The target is an acylphosphatase from an unclassified Nocardioides, a small enzyme that hydrolyzes acyl phosphates. The site covers one face of a helix, the loop after it and a stretch near the C-terminus.

Target sequence: MSRAVEVKVSGEVQGVSFRWYAAQEAVRLELVGWIRNEPDGSVLGHFEGPTDAVEQMLAWCRDGSPSAHVSALAVRDVPLTDASDFRVDH

The starting binder is a nanobody, numbered sequentially along its chain: QVQLQESGGGSVQPGGSLTLSCAASGYTSSIIVVGWFRQAPGKENEGVAAISIRRGITTYADSVKGRFTISRDNAKDTVYLRMNSLKPEDTAIYYCASRLESARTGNEWAYWGQGTQVTVSS

Predicted structure:
Amino acid sequence: MSRAVEVKVSGEVQGVSFRWYAAQEAVRLELVGWIRNEPDGSVLGHFEGPTDAVEQMLAWCRDGSPSAHVSALAVRDVPLTDASDFRVDH
Amino acid sequence: QVQLQESGGGSVQPGGSLTLSCAASGYTSSIIVVGWFRQAPGKENEGVAAISIRRGITTYADSVKGRFTISRDNAKDTVYLRMNSLKPEDTAIYYCASRLESARTGNEWAYWGQGTQVTVSS
Repeated sequence: MSRAVEVKVSGEVQGVSFRWYAAQEAVRLELVGWIRNEPDGSVLGHFEGPTDAVEQMLAWCRDGSPSAHVSALAVRDVPLTDASDFRVDH
Repeated sequence: QVQLQESGGGSVQPGGSLTLSCAASGYTSSIIVVGWFRQAPGKENEGVAAISIRRGITTYADSVKGRFTISRDNAKDTVYLRMNSLKPEDTAIYYCASRLESARTGNEWAYWGQGTQVTVSS
């Protein structure tokens, strides 16, 4: 069963390599989608794939990269996009 | 255990192209991700691109997106990094590394090659 989520990660999450570490976890879990920094200091991600893999990715996001301090995680389900890779946007 | 061997490095002019190869041997069925990293003199090791072996899911660092392409040939146990539009700032030693199915986190890279030099200068 496939699932797609959009996740807003708040806290001290920019400037700590969050997007690169997240991209490596997404590739390990064979998820597709994207991740980017937002002007408000948060990180926004789209993770799409098997439900178990998406849930593991959400669990990773609660801790984030080694230097990150995640204060909030807002998750919503979104439609599947049929993406084929995982993009790191600026 | 796994052994990785990089090849394809060299010197090119700005705007040029190179293709790096990462050949794996040993218990290659345990490899789930191969990544390329680079280290320029005086700088920290930086991730460049990665590919999942089973489904070919790719990701790229911002600095190389649109210029570099990672691909795999599972029949040859080889991963490639095609580098186009090379810039002087791409000058570095390039390493391939592998993650195994036994890895516990998204950051654990178990085996590394010895590196291949890429130099971009006029």

The structures and binding effects here are computed, so treat them as plausible estimates that nobody has measured. Each mutant is built on, and compared with, the best design so far. Substituted residues always belong to the binder.

## Mutant 1: Thr105→Lys, Glu108→Asp, Trp109→Tyr

In CDR3, Thr105 grazes the target's Glu25 and Arg28, Glu108 has no stable contact, and Trp109 brushes target Gln24. The modelled interaction gets stronger, and all three substitutions are kept. Tyr109 hydrogen-bonds to Gln24, while Lys105 and Asp108 make no lasting contact. The new bond may contribute, but the three effects cannot be separated.

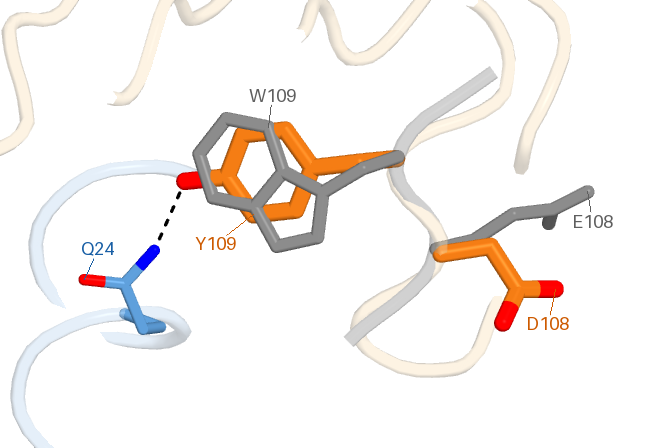
Trp109→Tyr and Glu108→Asp with target Gln24; close-ups show old side chains in gray, new ones in orange and target residues in blue. Only one of the repeated predictions is pictured each time, with dashes for its possible hydrogen bonds; the discussion ignores those that don't recur across predictions.

## Mutant 2: Ile51→Trp, Ser52→Thr

In CDR2, Ile51 skims target Val27, while Ser52 sits against target Glu30 and hydrogen-bonds to it. The pair is predicted to diminish binding sharply and is dropped. No reliable binding geometry emerges. Either the large indole or threonine's extra methyl could be crowding the loop.

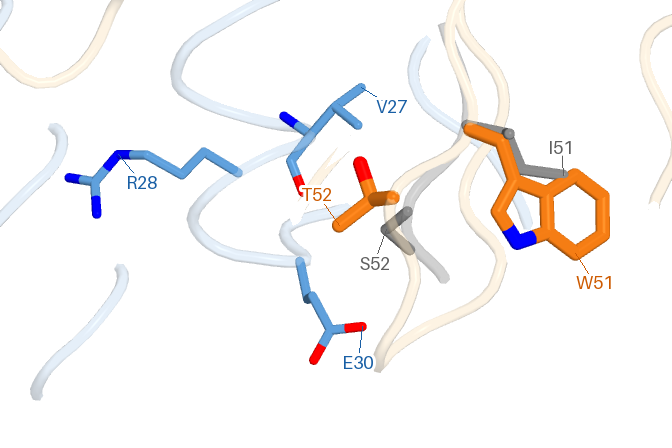
Ser52→Thr and Ile51→Trp overlaid on the earlier design's pose, with target Val27, Arg28 and Glu30.

## Mutant 3: Val33→Leu, Ala50→Ile, Ser52→Gly

Val33 in CDR1 rests on target Val27 and Arg28, Ala50 in CDR2 just reaches target Gln24, and Ser52 bonds to target Glu30. Predicted binding stays about the same, so nothing is kept. Leu33 retains valine's partners and Ile50 meets target Trp20 and Gln24, but Gly52 and the backbone of binder Arg55 lose their bonds to Glu30. Gains and losses may cancel.

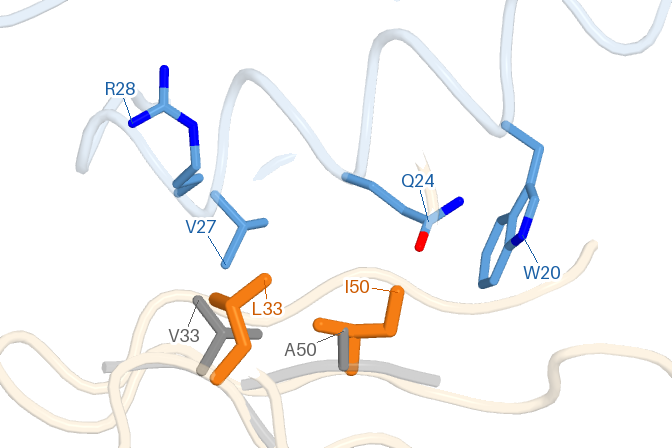
Val33→Leu and Ala50→Ile with target Trp20, Gln24, Val27 and Arg28.

## Mutant 4: Ala50→Ser

Ala50 has only its light contact with target Gln24. With serine, the modelled interaction is essentially unchanged, and alanine stays. Ser50 hydrogen-bonds to Gln24, while binder Lys65 loses its salt bridge to target Asp89. A new hydrogen bond often gains little, since both partners must give up water.

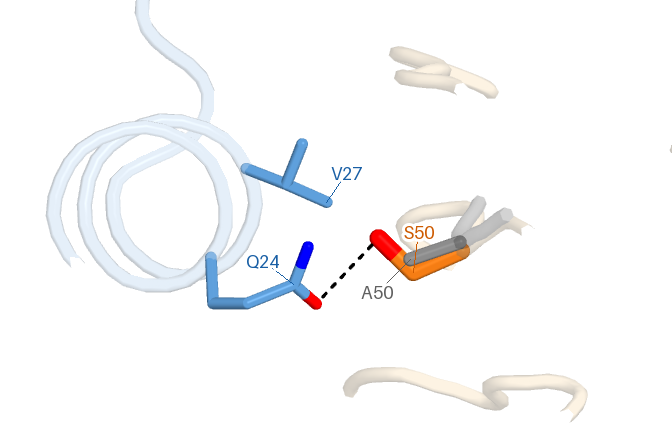
Ala50→Ser with target Gln24 and Val27.

## Mutant 5: Ala50→Phe

The same methyl group beside target Gln24 now becomes an aromatic ring. This is expected to help binding, and Phe50 is carried forward. It lies against target Trp20 and Gln24, and binder Ala61 also reaches Trp20. Covering this exposed tryptophan probably outweighs the loss of the bond between binder Tyr109 and Gln24.

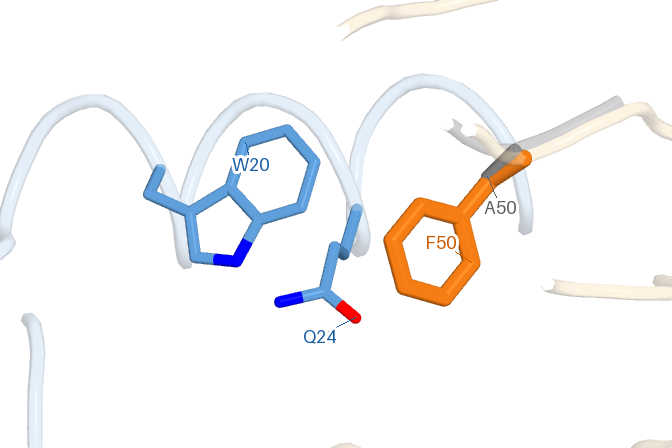
Ala50→Phe with target Trp20 and Gln24.

## Mutant 6: Ile51→Tyr, Arg99→Ser, Gly106→Arg

Ile51 skims target Val27. In CDR3, Arg99 leans on target Arg28 despite their like charges, and Gly106 grazes target Glu25. The modelled interaction gets weaker, and the set is discarded. Tyr51 still only skims Val27, Ser99 has no stable partner, and Arg106 reaches target Trp60. Binder Thr59 gains target Trp20, but binder Val33 leaves Val27 and Ser52 leaves target Glu30. Those losses may explain the result, though no single substitution can be blamed.

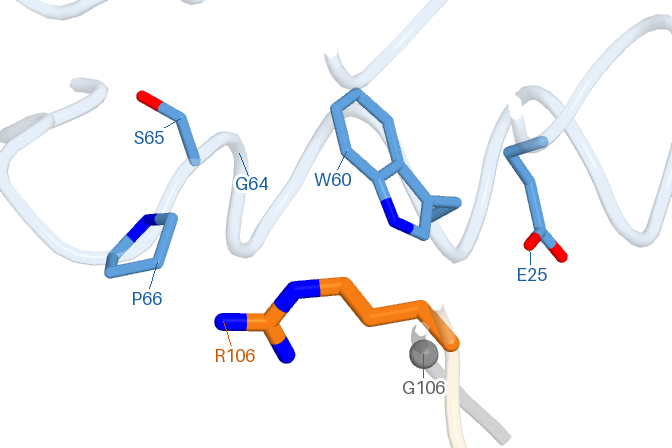
Gly106→Arg with target Glu25, Trp60, Gly64, Ser65 and Pro66.

## Mutant 7: Arg99→Leu

Arg99, pressed against target Arg28, now changes alone. Leucine is predicted to boost binding greatly and joins the best design so far. It keeps contact with Arg28, the backbones of binder Arg104 and Gly106 bond to target Arg28 and Glu25 respectively, and binder Thr59 reaches target Trp20. Leucine likely removes the repulsion while still covering the arginine's hydrocarbon stem, a contact that serine did not make.

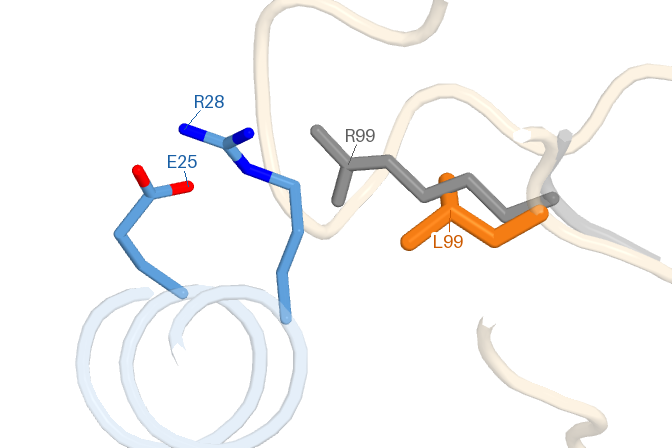
Arg99→Leu with target Glu25 and Arg28.

## Mutant 8: Ser52→Tyr

Ser52 is tucked against target Glu30, offering it a hydroxyl. With tyrosine, the modelled interaction gets much weaker, so serine stays. The complex has no dependable pose. Tyrosine's hydroxyl sits much farther from the backbone, and its ring probably cannot fit.

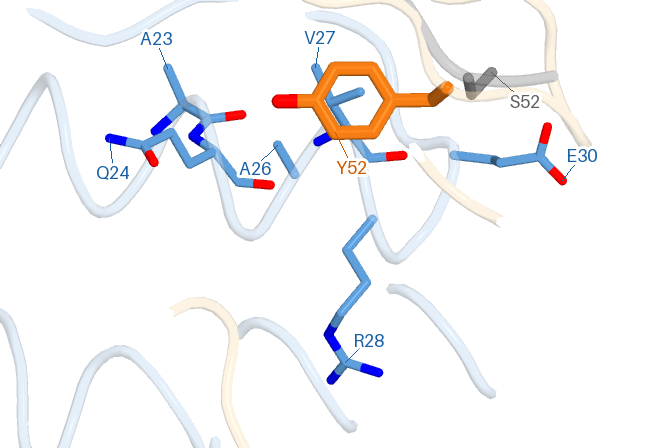
Ser52→Tyr overlaid on the earlier design's pose, with target Ala23, Gln24, Ala26, Val27, Arg28 and Glu30.

## Mutant 9: Ser52→Trp

Tryptophan replaces the same serine bonded to target Glu30. It is expected to hurt binding badly and is dropped. Again the binder cannot be placed with confidence. Since glycine was tolerated in mutant 3, bulk looks like a bigger problem than the lost hydroxyl.

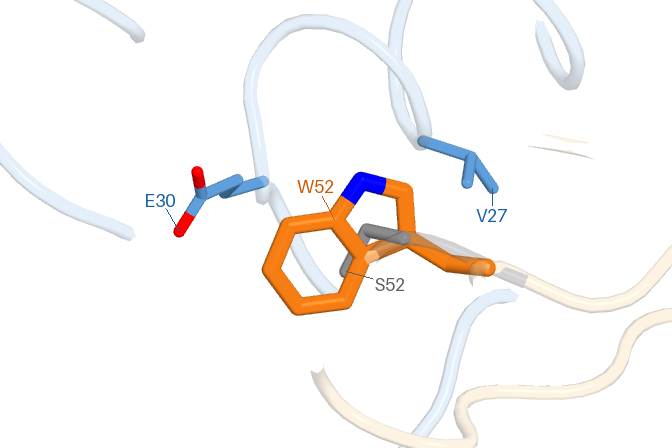
Ser52→Trp with target Val27 and Glu30.

## Mutant 10: Arg54→Gly

Arg54 in CDR2 lies along target Glu30 and forms a salt bridge with it. Removing the side chain leaves predicted binding about level, and the substitution is not kept. Gly54 only grazes Glu30. The bridge may be worth little because water competes well for surface charges.

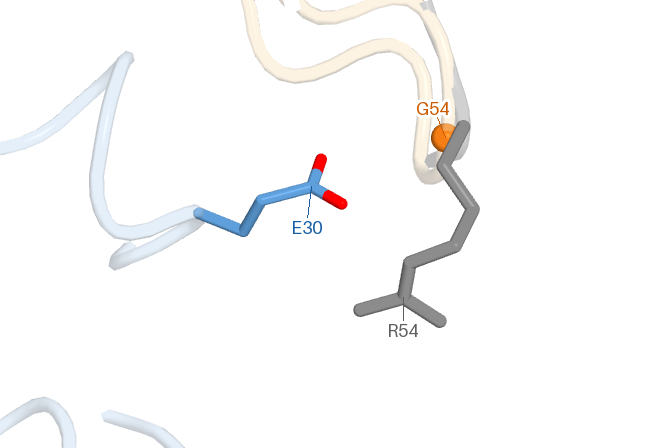
Arg54→Gly with target Glu30.

## Mutant 11: Arg54→Ser

The arginine paired with target Glu30 now gives way to a small polar residue. No real change in binding is predicted, and Arg54 remains. Ser54 also makes only slight contact with Glu30, supporting the inference that the salt bridge is dispensable.

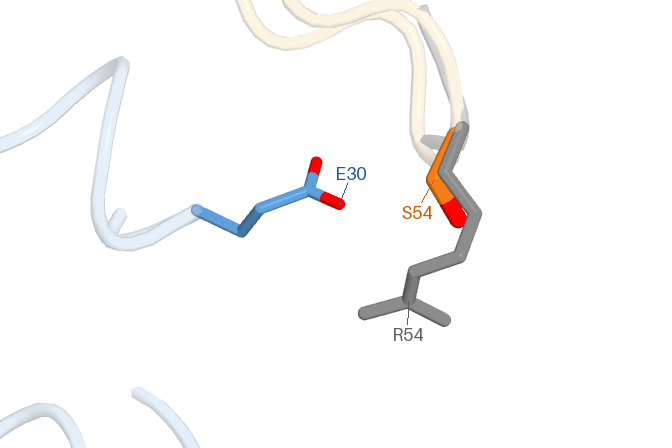
Arg54→Ser with target Glu30.

## Mutant 12: Phe50→Pro, Ala110→Ser

Phe50 covers target Trp20 and Gln24, while Ala110 in CDR3 has no stable contact. Together the substitutions are predicted to boost binding, and both are kept. Pro50 nestles against target Val27, and Ser110 has no steady partner. Binder Ile57 and Asp62 lose contact with target Asp85 and His90 respectively. Proline may offer a compact nonpolar fit, but the contacts do not clearly explain the gain, and Ser110 could contribute.

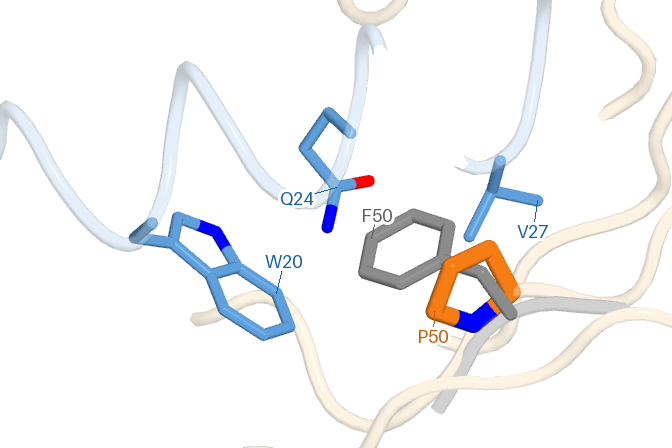
Phe50→Pro with target Trp20, Gln24 and Val27.

## Mutant 13: Pro50→Asn, Thr58→Leu, Thr59→Leu

Pro50 touches target Val27. In CDR2, Thr58 pairs backbone to backbone with target Phe86, and Thr59 bonds to that residue's backbone while contacting target Trp20, Ala23 and Val27. The modelled interaction gets far weaker, and the mutant is set aside. Asn50 hydrogen-bonds to target Gln24 and Leu59 keeps the helix contacts, but Leu58 only brushes target Asp85 and Phe86, and the bonds to Phe86 vanish. Losing that strand-like pairing is a likely cause.

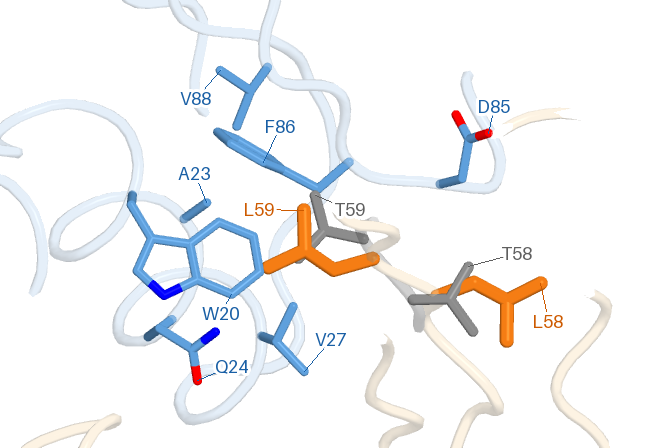
Thr59→Leu and Thr58→Leu with target Trp20, Ala23, Gln24, Val27, Asp85, Phe86 and Val88.

## Mutant 14: Val33→Leu, Thr58→Phe

Val33 rests on target Val27, and Thr58 pairs with the backbone of target Phe86. This combination is expected to hurt binding severely and is not kept. The binder shifts position, with Leu33 moving to target Gln24 and Phe58 losing steady contact. Leu33 was tolerated in mutant 3, so suspicion falls on Phe58, although neither is tested alone. Threonine's branched side chain may favor the extended backbone needed for pairing.

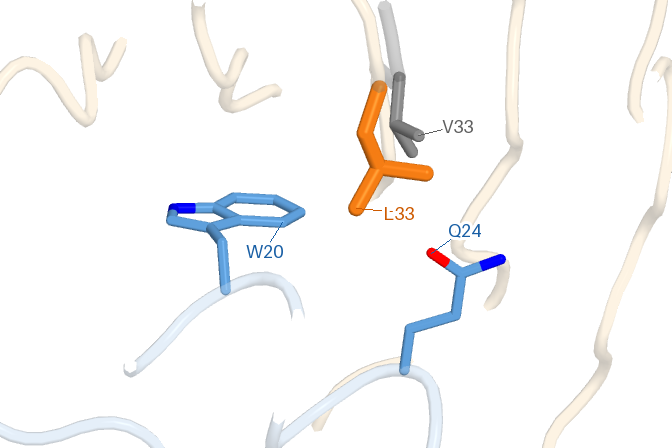
Val33→Leu with target Trp20 and Gln24, the old binder overlaid on the new pose.

## Mutant 15: Gly106→Gln

Gly106 hydrogen-bonds to target Glu25 through its backbone. Glutamine is predicted to diminish binding, so glycine stays. Gln106 bonds to the backbone of target Tyr21 and touches target Gln24 and Glu25. However, the backbone bond to Glu25 disappears, as does the one from binder Arg104 to target Arg28, and binder Ile57 and Thr59 lose target Val32 and Trp20 respectively. A long side chain here probably disturbs how CDR3 sits, which also fits the result with arginine.

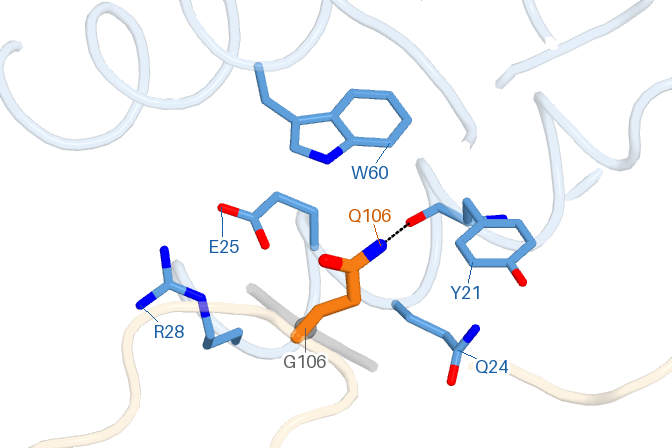
Gly106→Gln with target Tyr21, Gln24, Glu25, Arg28 and Trp60.

## Mutant 16: Pro50→Trp, Ser52→Ala, Lys105→Ala

Pro50 touches target Val27, Ser52 bonds to target Glu30, and Lys105 now grazes target Glu25 and Arg28. The modelled interaction weakens greatly, and none of the three is kept. Trp50 reaches target Trp20 and Gln24, while Ala105 resembles lysine in its light contacts. Ala52 and the backbone of binder Arg55 lose their bonds to Glu30, and binder Thr59 leaves target Trp20 and Ala23. The indole may wedge CDR2 away just as its grip on Glu30 loosens.

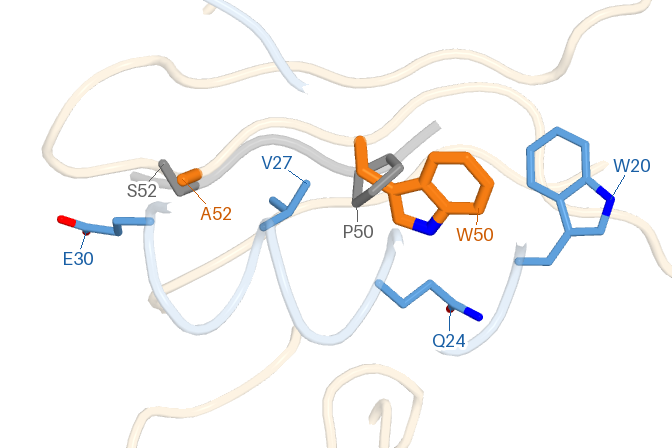
Pro50→Trp and Ser52→Ala with target Trp20, Gln24, Val27 and Glu30.

## The resulting design

Mutant 12 is the best overall, with a confidently modelled interface and much stronger predicted binding than the start. It carries Ala50→Pro, Arg99→Leu, Thr105→Lys, Glu108→Asp, Trp109→Tyr and Ala110→Ser.

Final sequence: QVQLQESGGGSVQPGGSLTLSCAASGYTSSIIVVGWFRQAPGKENEGVAPISIRRGITTYADSVKGRFTISRDNAKDTVYLRMNSLKPEDTAIYYCASLLESARKGNDYSYWGQGTQVTVSS

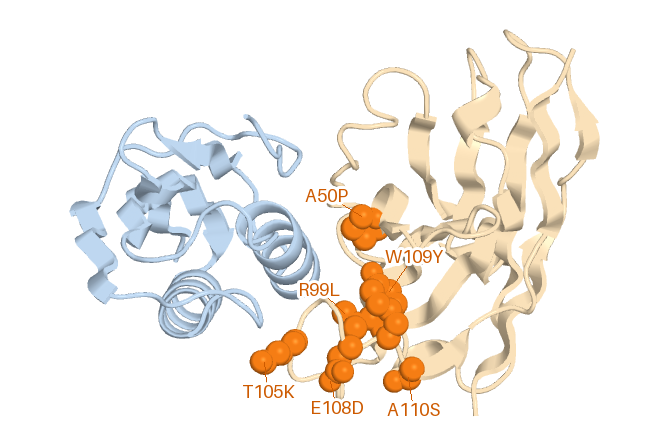
The whole final complex, with the target in pale blue, the binder in pale orange and side chains that differ from the start as orange spheres.

## What this target wants

The predictions most clearly favor a nonpolar side chain such as leucine at binder position 99, covering target Arg28 without a competing positive charge. Nearby, they favor Gly106 and a CDR3 backbone free to bond with target Glu25 and Arg28.

The target's Trp20 and Val27 appear to want nonpolar cover, supplied by binder Val33, Thr59, Ala61 and position 50. There, phenylalanine does well, as does proline alongside Ser110, while a hydrogen bond to target Gln24 brings no evident benefit.

At target Glu30, the predictions favor a small binder residue at 52, preferably serine, while the charge on binder Arg54 seems optional. They also favor keeping binder Thr58 and Thr59 bonded to the backbone of target Phe86. Avoid aromatic rings at 52 and long side chains at 106, and be wary of bulk at 51 and 58, though those positions are only changed in combination.